# Side-chain preferences of a nanobody against a UspA-family stress protein

A phenylalanine projecting from a helix was the most distinctive residue of the site examined here. The target was a nucleotide-binding universal stress protein of the UspA family from Bacillaceae, and the binder was a nanobody (VHH). All structures were modelled, and the effects on binding estimated from them have not been tested experimentally.

Target sequence: MKKKYLVPVDGSDHSLRALEYAIEHAKETGSGILLVHVQPEYNTHNIRRFITKEQIKEYQQEMAEEAFRATEPLLAQSDVPAEKVMLTGIASDEICRLARTEKVKGIIMGSRGLGRVKGSVLGSISYSVLHTADVPVTVVP

Starting nanobody: QLQLVESGGGLVQAGGSMRLSCAASRNIDNYIMGWHRQAPGKQRELVAKIVHGLTDYADSVKGRFTISRDNTKNTVYLQMNSLKVEDTAVYYCAALMMDTDALYWGQGTQVTVSS

Residues are numbered sequentially along each chain, and substitutions always refer to the binder. In the starting model, the target's phenylalanine, F50, lay among binder residues I32, H36, A94, L96 and L103. CDR3 also met the target between Y42 and I47, while CDR2 faced its helical residues Q55, Y59 and M63. Each variant was made from and compared with the current lead, initially the starting nanobody.

## 1. M98F

In the computational screen, M98F was predicted to weaken binding. M98, in CDR3, had nestled among target residues Y42, I47, I51 and Y59, whereas the variant could not be placed reliably. A rigid ring may have fitted this hydrophobic recess less well than flexible methionine, which was retained.

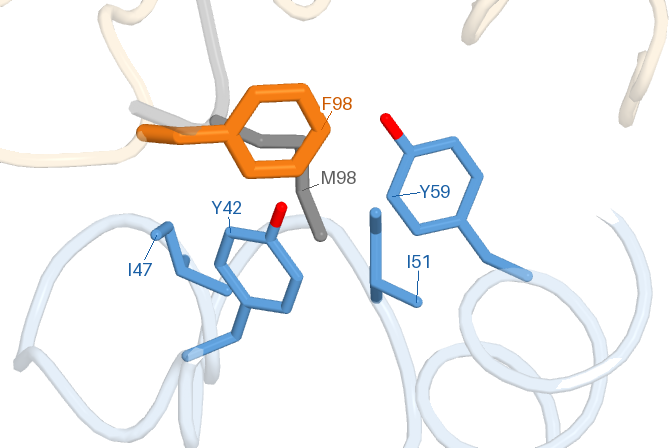
M98F beside target residues Y42, I47, I51 and Y59, with the old side chain gray, the new one orange and the target's residues blue. Each close-up shows one of several predicted models, with close polar atoms joined by dashes; the discussion ignores those that don't recur across predictions.

## 2. L96P

Against the target, the L96P variant was predicted to perform worse than the current lead and was set aside. The CDR3 leucine had rested against target N46, I47 and F50, and no dependable binding mode emerged with proline. Proline restricts the backbone and lacks an amide hydrogen, so it may have distorted the loop.

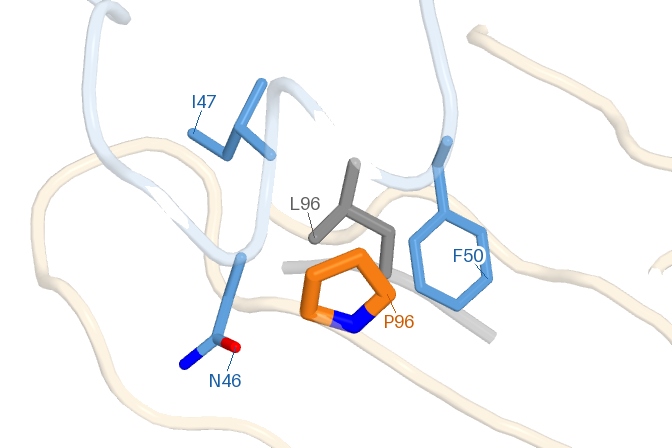
L96P with target residues N46, I47 and F50.

## 3. H52F+L96P

Set against the current lead, H52F+L96P showed inferior computed binding. H52, in CDR2, had lain against target Y59 and M63, and binder L96 against the patch around target F50. The variant's placement was uncertain. Because L96P was already unfavorable alone, this round said little about H52F, and neither was kept.

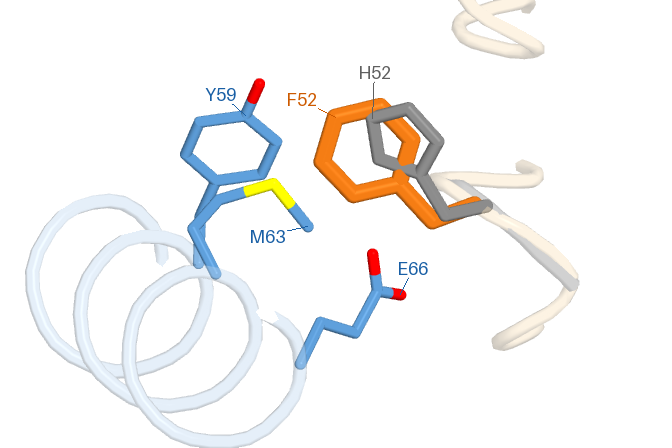
H52F near target Y59, M63 and E66, with the variant superimposed on the earlier design's pose.

## 4. G34Y+H52E

Introducing G34Y+H52E decreased the predicted affinity, and the lead stood. G34, in CDR1, had only grazed target F50, while binder H52 had met target Y59 and M63. No trustworthy complex was obtained. Tyrosine may have been too bulky for a glycine site, or glutamate may have been repelled by the target's nearby E66, but the effects could not be separated.

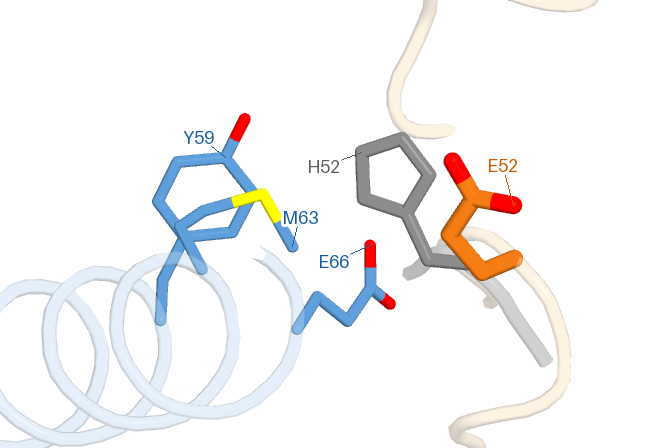
H52E overlaid on the earlier design's pose, with target Y59, M63 and E66.

## 5. K49D+L96F

Once K49D+L96F was made, the binder was expected to grip the target more loosely than the current lead. K49, in CDR2, had touched target I51 and hydrogen-bonded to Q55. Aspartate shortened that side chain and reversed its charge, while phenylalanine added bulk where binder L96 had met target N46, I47 and F50. Either could have contributed to the poorly defined complex, and both were dropped.

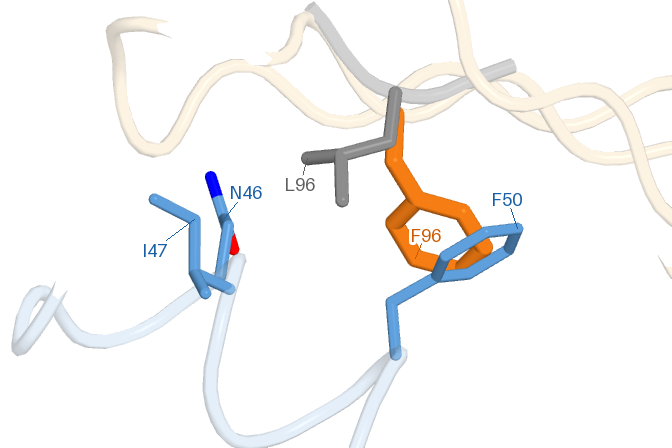
L96F with target N46, I47 and F50, the variant aligned to the earlier design's pose.

## 6. K49I+M98D

The screen predicted that K49I+M98D would weaken binding, so the lead was unchanged. Isoleucine could not reproduce the lysine's hydrogen bond to target Q55, and aspartate put a charge where methionine had met target Y42, I47, I51 and Y59. Burying a carboxylate seemed the likelier penalty, although neither substitution was isolated and the model settled on no clear orientation.

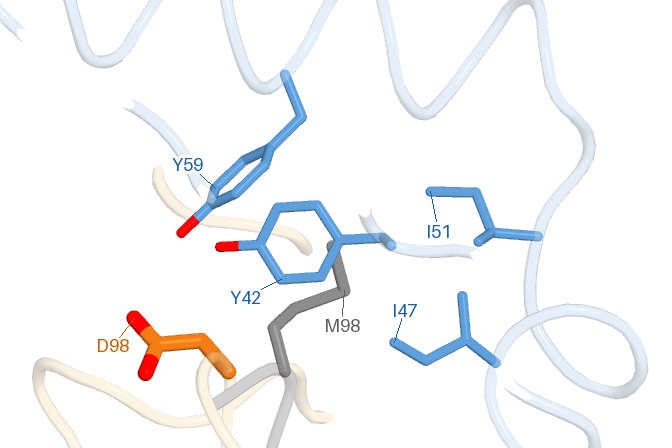
M98D with target residues Y42, I47, I51 and Y59.

## 7. G34E+L54H

The G34E+L54H variant performed worse than the current lead in the calculations and was discarded. Binder G34 had only brushed target F50, as L54 in CDR2 had target E62. Such slight contacts did not explain the result, and the variant yielded no reliable arrangement. One possibility was that position 34 had little room for a side chain, which would also fit round 4.

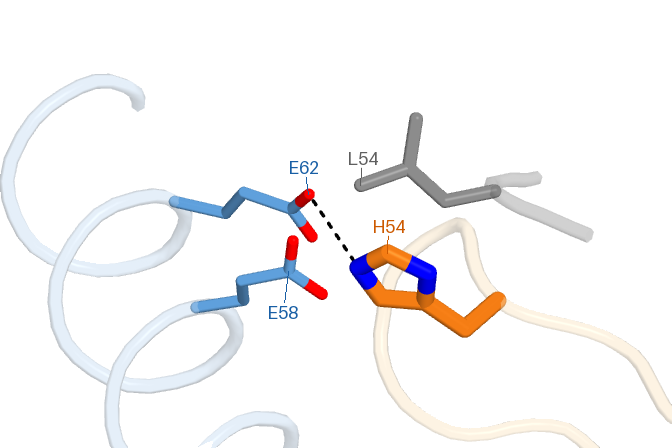
L54H beside target E58 and E62.

## 8. M33V

Compared with the current lead, M33V was about the same in predicted binding. Both methionine and valine at this CDR1 position made only marginal contact with target F50. Elsewhere, binder D101 lost its packing against target N46 and its hydrogen bond to the I47 backbone, without evident cost. The substitution was not adopted.

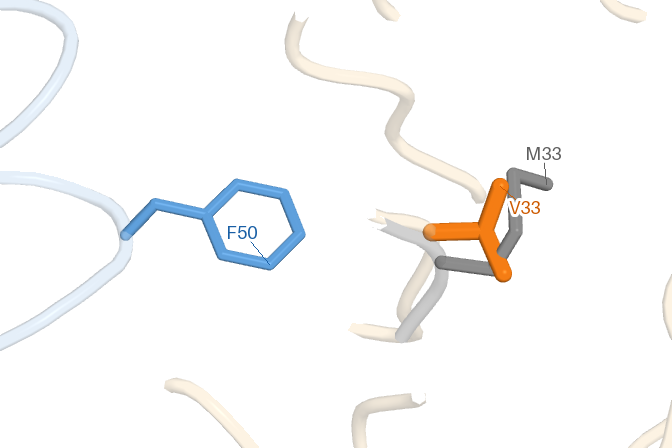
M33V beside target F50.

## 9. D56G+D101G

Introducing D56G+D101G lowered the computed affinity, and both aspartates were retained. D56, in CDR2, had hydrogen-bonded to target Q55. D101, in CDR3, had bonded to target T44 and to the backbone of N46 and I47, near the start of a helix, where exposed amides suit a carboxylate. The variant could not be positioned with confidence. Lost hydrogen bonds or added flexibility at either position may have been responsible.

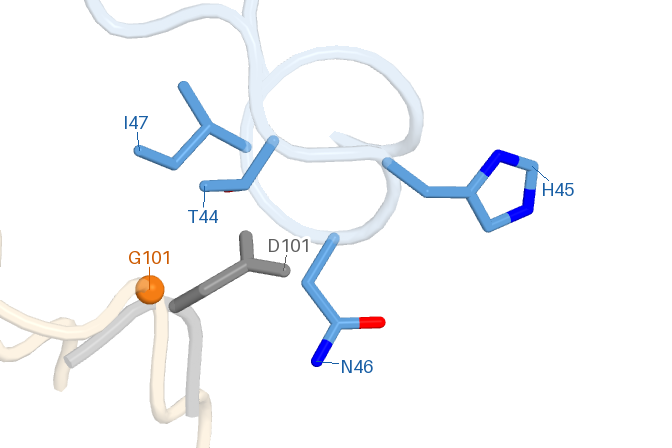
D101G with target residues T44, H45, N46 and I47.

## 10. M33I+G53K

With M33I+G53K in place, the binder was expected to grip the target far more tightly, and this variant became the current lead. G53, in CDR2, had made no persistent contact, whereas lysine formed a salt bridge with target E66. Binder residue 33 lost its faint contact with target F50.

New hydrogen bonds joined binder H52 to target E66, binder K49 to the target's F50 backbone, and binder D101 to its H45 backbone. Meanwhile, binder I32, A94 and L96 ceased to pack against F50. Pairing a positive charge with the acidic helix was the most plausible source of the gain, although G53K was never tested alone.

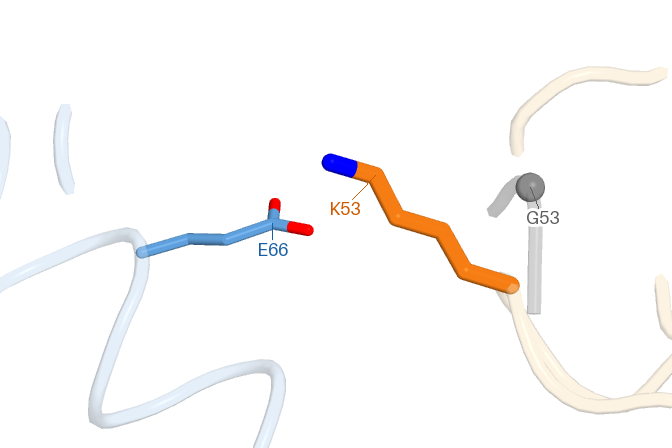
G53K beside target E66.

## 11. K49S+D99V

In the screen, K49S+D99V was predicted to leave binding essentially unchanged, and it was not carried forward. Serine kept the hydrogen bond to the target's F50 backbone but lost the lysine's contacts with I51 and Q55. In CDR3, residue 99 skimmed target Y42 both before and after.

Binder I32 and L46 gained contact with target F50, and binder L54 with target Y59, while binder D101 lost its bonds to the target backbone at H45 and I47. These changes may have cancelled, and lysine appeared dispensable at position 49.

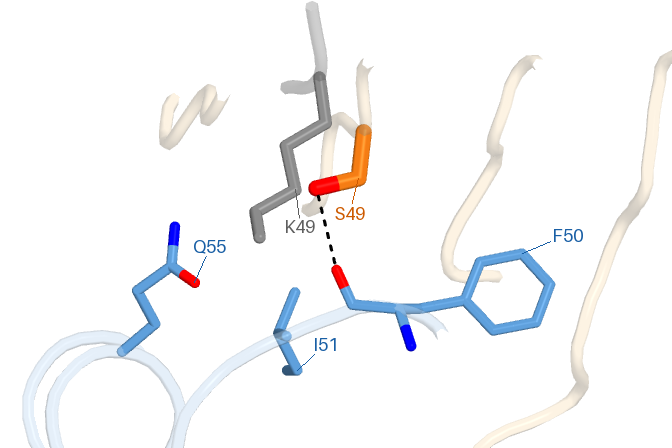
K49S with target residues F50, I51 and Q55.

## 12. D29I+M98L

The D29I+M98L variant was predicted to perform worse than the current lead and was rejected. Residue 29, in CDR1, made no lasting contact in either form. Leucine at 98 met target Y42, I47 and Y59 as methionine had, and binder L96 regained target F50, so the contacts did not account for the decline. A preference for unbranched methionine would fit rounds 1 and 6, but an indirect effect of D29I remained possible.

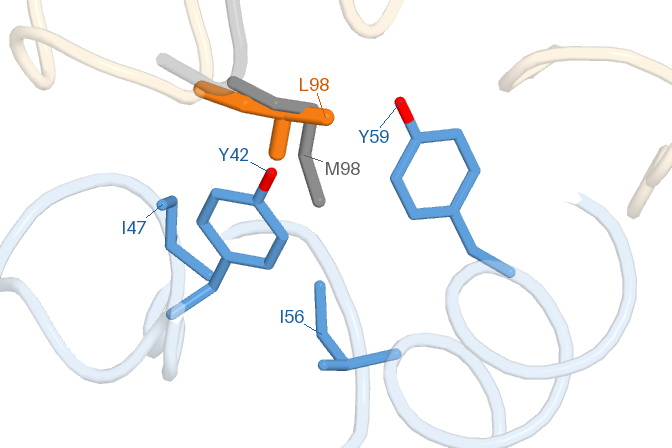
M98L with target residues Y42, I47, I56 and Y59.

## 13. I32L

When I32L was set against the current lead, its modelled binding was superior, and it took over as lead. Both isomers at this CDR1 position leaned on target I51, which gained contact with binder M98 and lost it with binder K49. Moving the side-chain branch farther from the backbone may have improved the local hydrophobic fit.

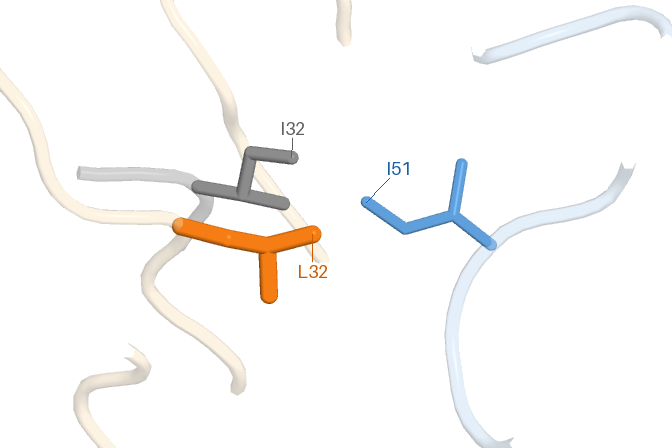
I32L beside target I51.

## 14. K53T+L54F

Introducing K53T+L54F reduced the predicted affinity, and neither substitution was kept. In the current lead, binder K53 formed a salt bridge with target E62, despite lying near the target's positively charged R69. Threonine still touched and hydrogen-bonded to E62 but carried no charge. At binder position 54, packing moved from target E58 and Y59 to Q55, E58 and E62. Binder K49 and L96 also regained target I51 and F50, respectively. Losing the ion pair offered a reasonable explanation, although the bulkier phenylalanine could have contributed.

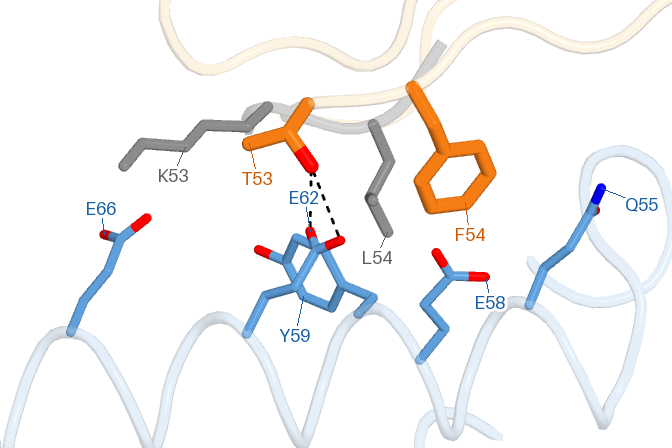
K53T+L54F with target residues Q55, E58, Y59, E62 and E66.

## 15. H52F

Once H52F was made alone, the binder was expected to hold the target far more loosely than the current lead, which was retained. Histidine had packed against target Y59, E62 and M63 and hydrogen-bonded to E66. Phenylalanine kept only Y59, and the nanobody shifted on the target.

Binder V51 moved from target Y59 to I51, binder L54 left target E58, and binder L32 and L96 gained target F50. The added hydrophobic contacts evidently did not compensate, suggesting that position 52 needed a compact ring able to donate a hydrogen bond.

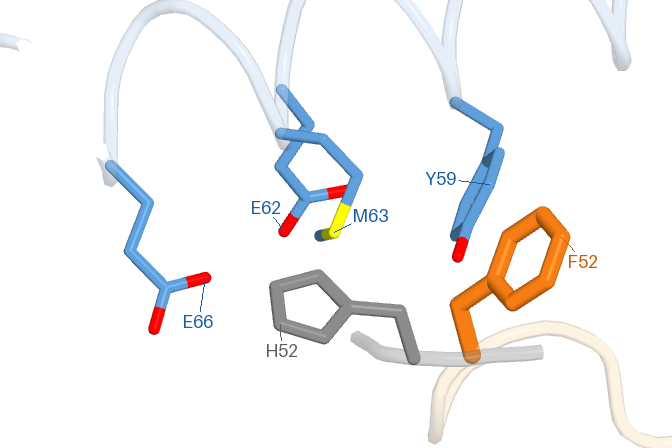
H52F with target residues Y59, E62, M63 and E66.

## 16. H52W+L103H

The screen predicted that H52W+L103H would greatly weaken binding, and the pair was abandoned. It replaced both the histidine bonded to target E66 and the CDR3 leucine that covered target N46 and F50, and no credible binding geometry resulted. Tryptophan may have been too large at 52, or histidine too polar at 103, but their shares were unresolved.

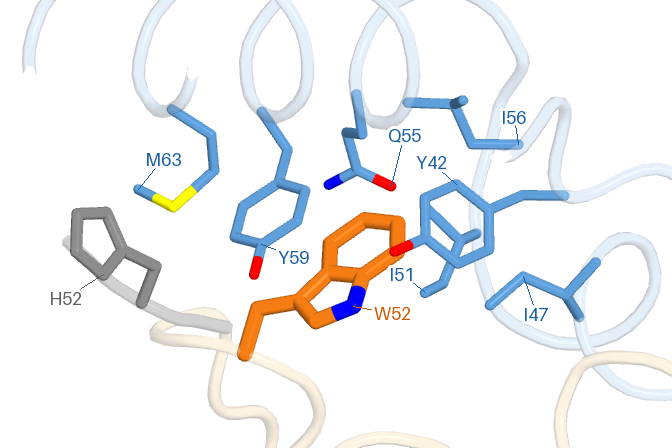
H52W with target residues including I51, Q55, Y59 and M63.

## 17. K49V+L96V

Against the target, K49V+L96V was predicted to perform better than the current lead, and both substitutions were kept. At position 49, hydrogen bonds to target Q55 and the F50 backbone gave way to packing against F50 and I51. Valine at 96 preserved contact with target N46 and I47 and added F50.

Binder L32, L46 and A94 also closed around target F50, while binder H52 lost contact with target E62 and binder M98 with target I51. The compact valines may together have let the target's ring seat more snugly, although neither could be credited individually.

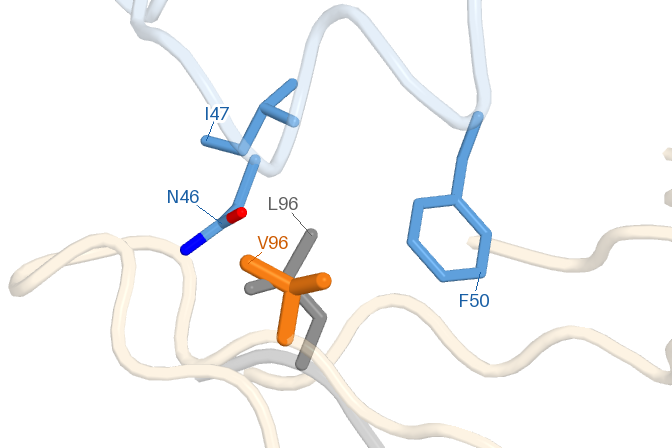
L96V with target residues N46, I47 and F50.

## The resulting design and the target's preferences

The best design overall carried I32L+M33I+K49V+G53K+L96V. Its predicted binding ranked far above that of the starting nanobody, and its interface was modelled with confidence.

Final nanobody: QLQLVESGGGLVQAGGSMRLSCAASRNIDNYLIGWHRQAPGKQRELVAVIVHKLTDYADSVKGRFTISRDNTKNTVYLQMNSLKVEDTAVYYCAAVMMDTDALYWGQGTQVTVSS

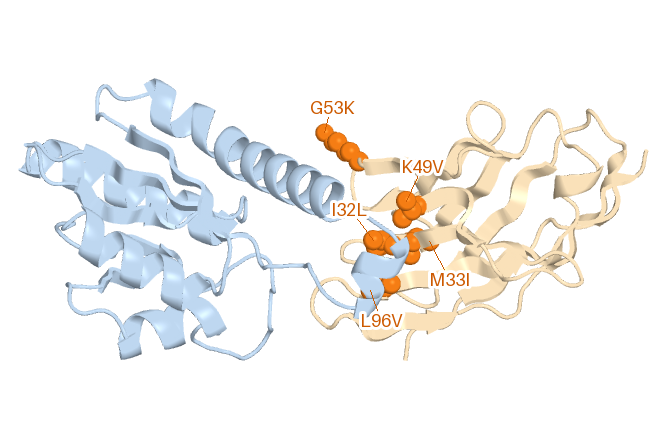
The whole final complex, with the target pale blue, the binder pale orange and the side chains that differ from the start as orange spheres.

The predictions favored a close, largely aliphatic enclosure for target F50, formed by binder L32, V49, A94, V96 and L103 with framework residues H36 and L46. Leucine was preferred to isoleucine at 32, and valines were favored jointly at 49 and 96. Nearby, flexible M98 suited the recess lined by target Y42, I47 and Y59, while binder D101 supplied a carboxylate for target T44 and the adjoining helix backbone.

Along the target's acidic helix, the models favored polar complementarity from CDR2. Histidine at 52 combined packing against target Y59 and M63 with a hydrogen bond to E66. Lysine at 53 paired with target E62 and E66, and aspartate at 56 bonded to target Q55.

The clearest substitutions to avoid, each tested alone, were phenylalanine at 52 or 98 and proline at 96. On the weaker evidence of paired substitutions, the predictions also favored keeping binder position 34 small, 53 positively charged, 98 uncharged and 103 hydrophobic, and preserving the aspartates at 56 and 101.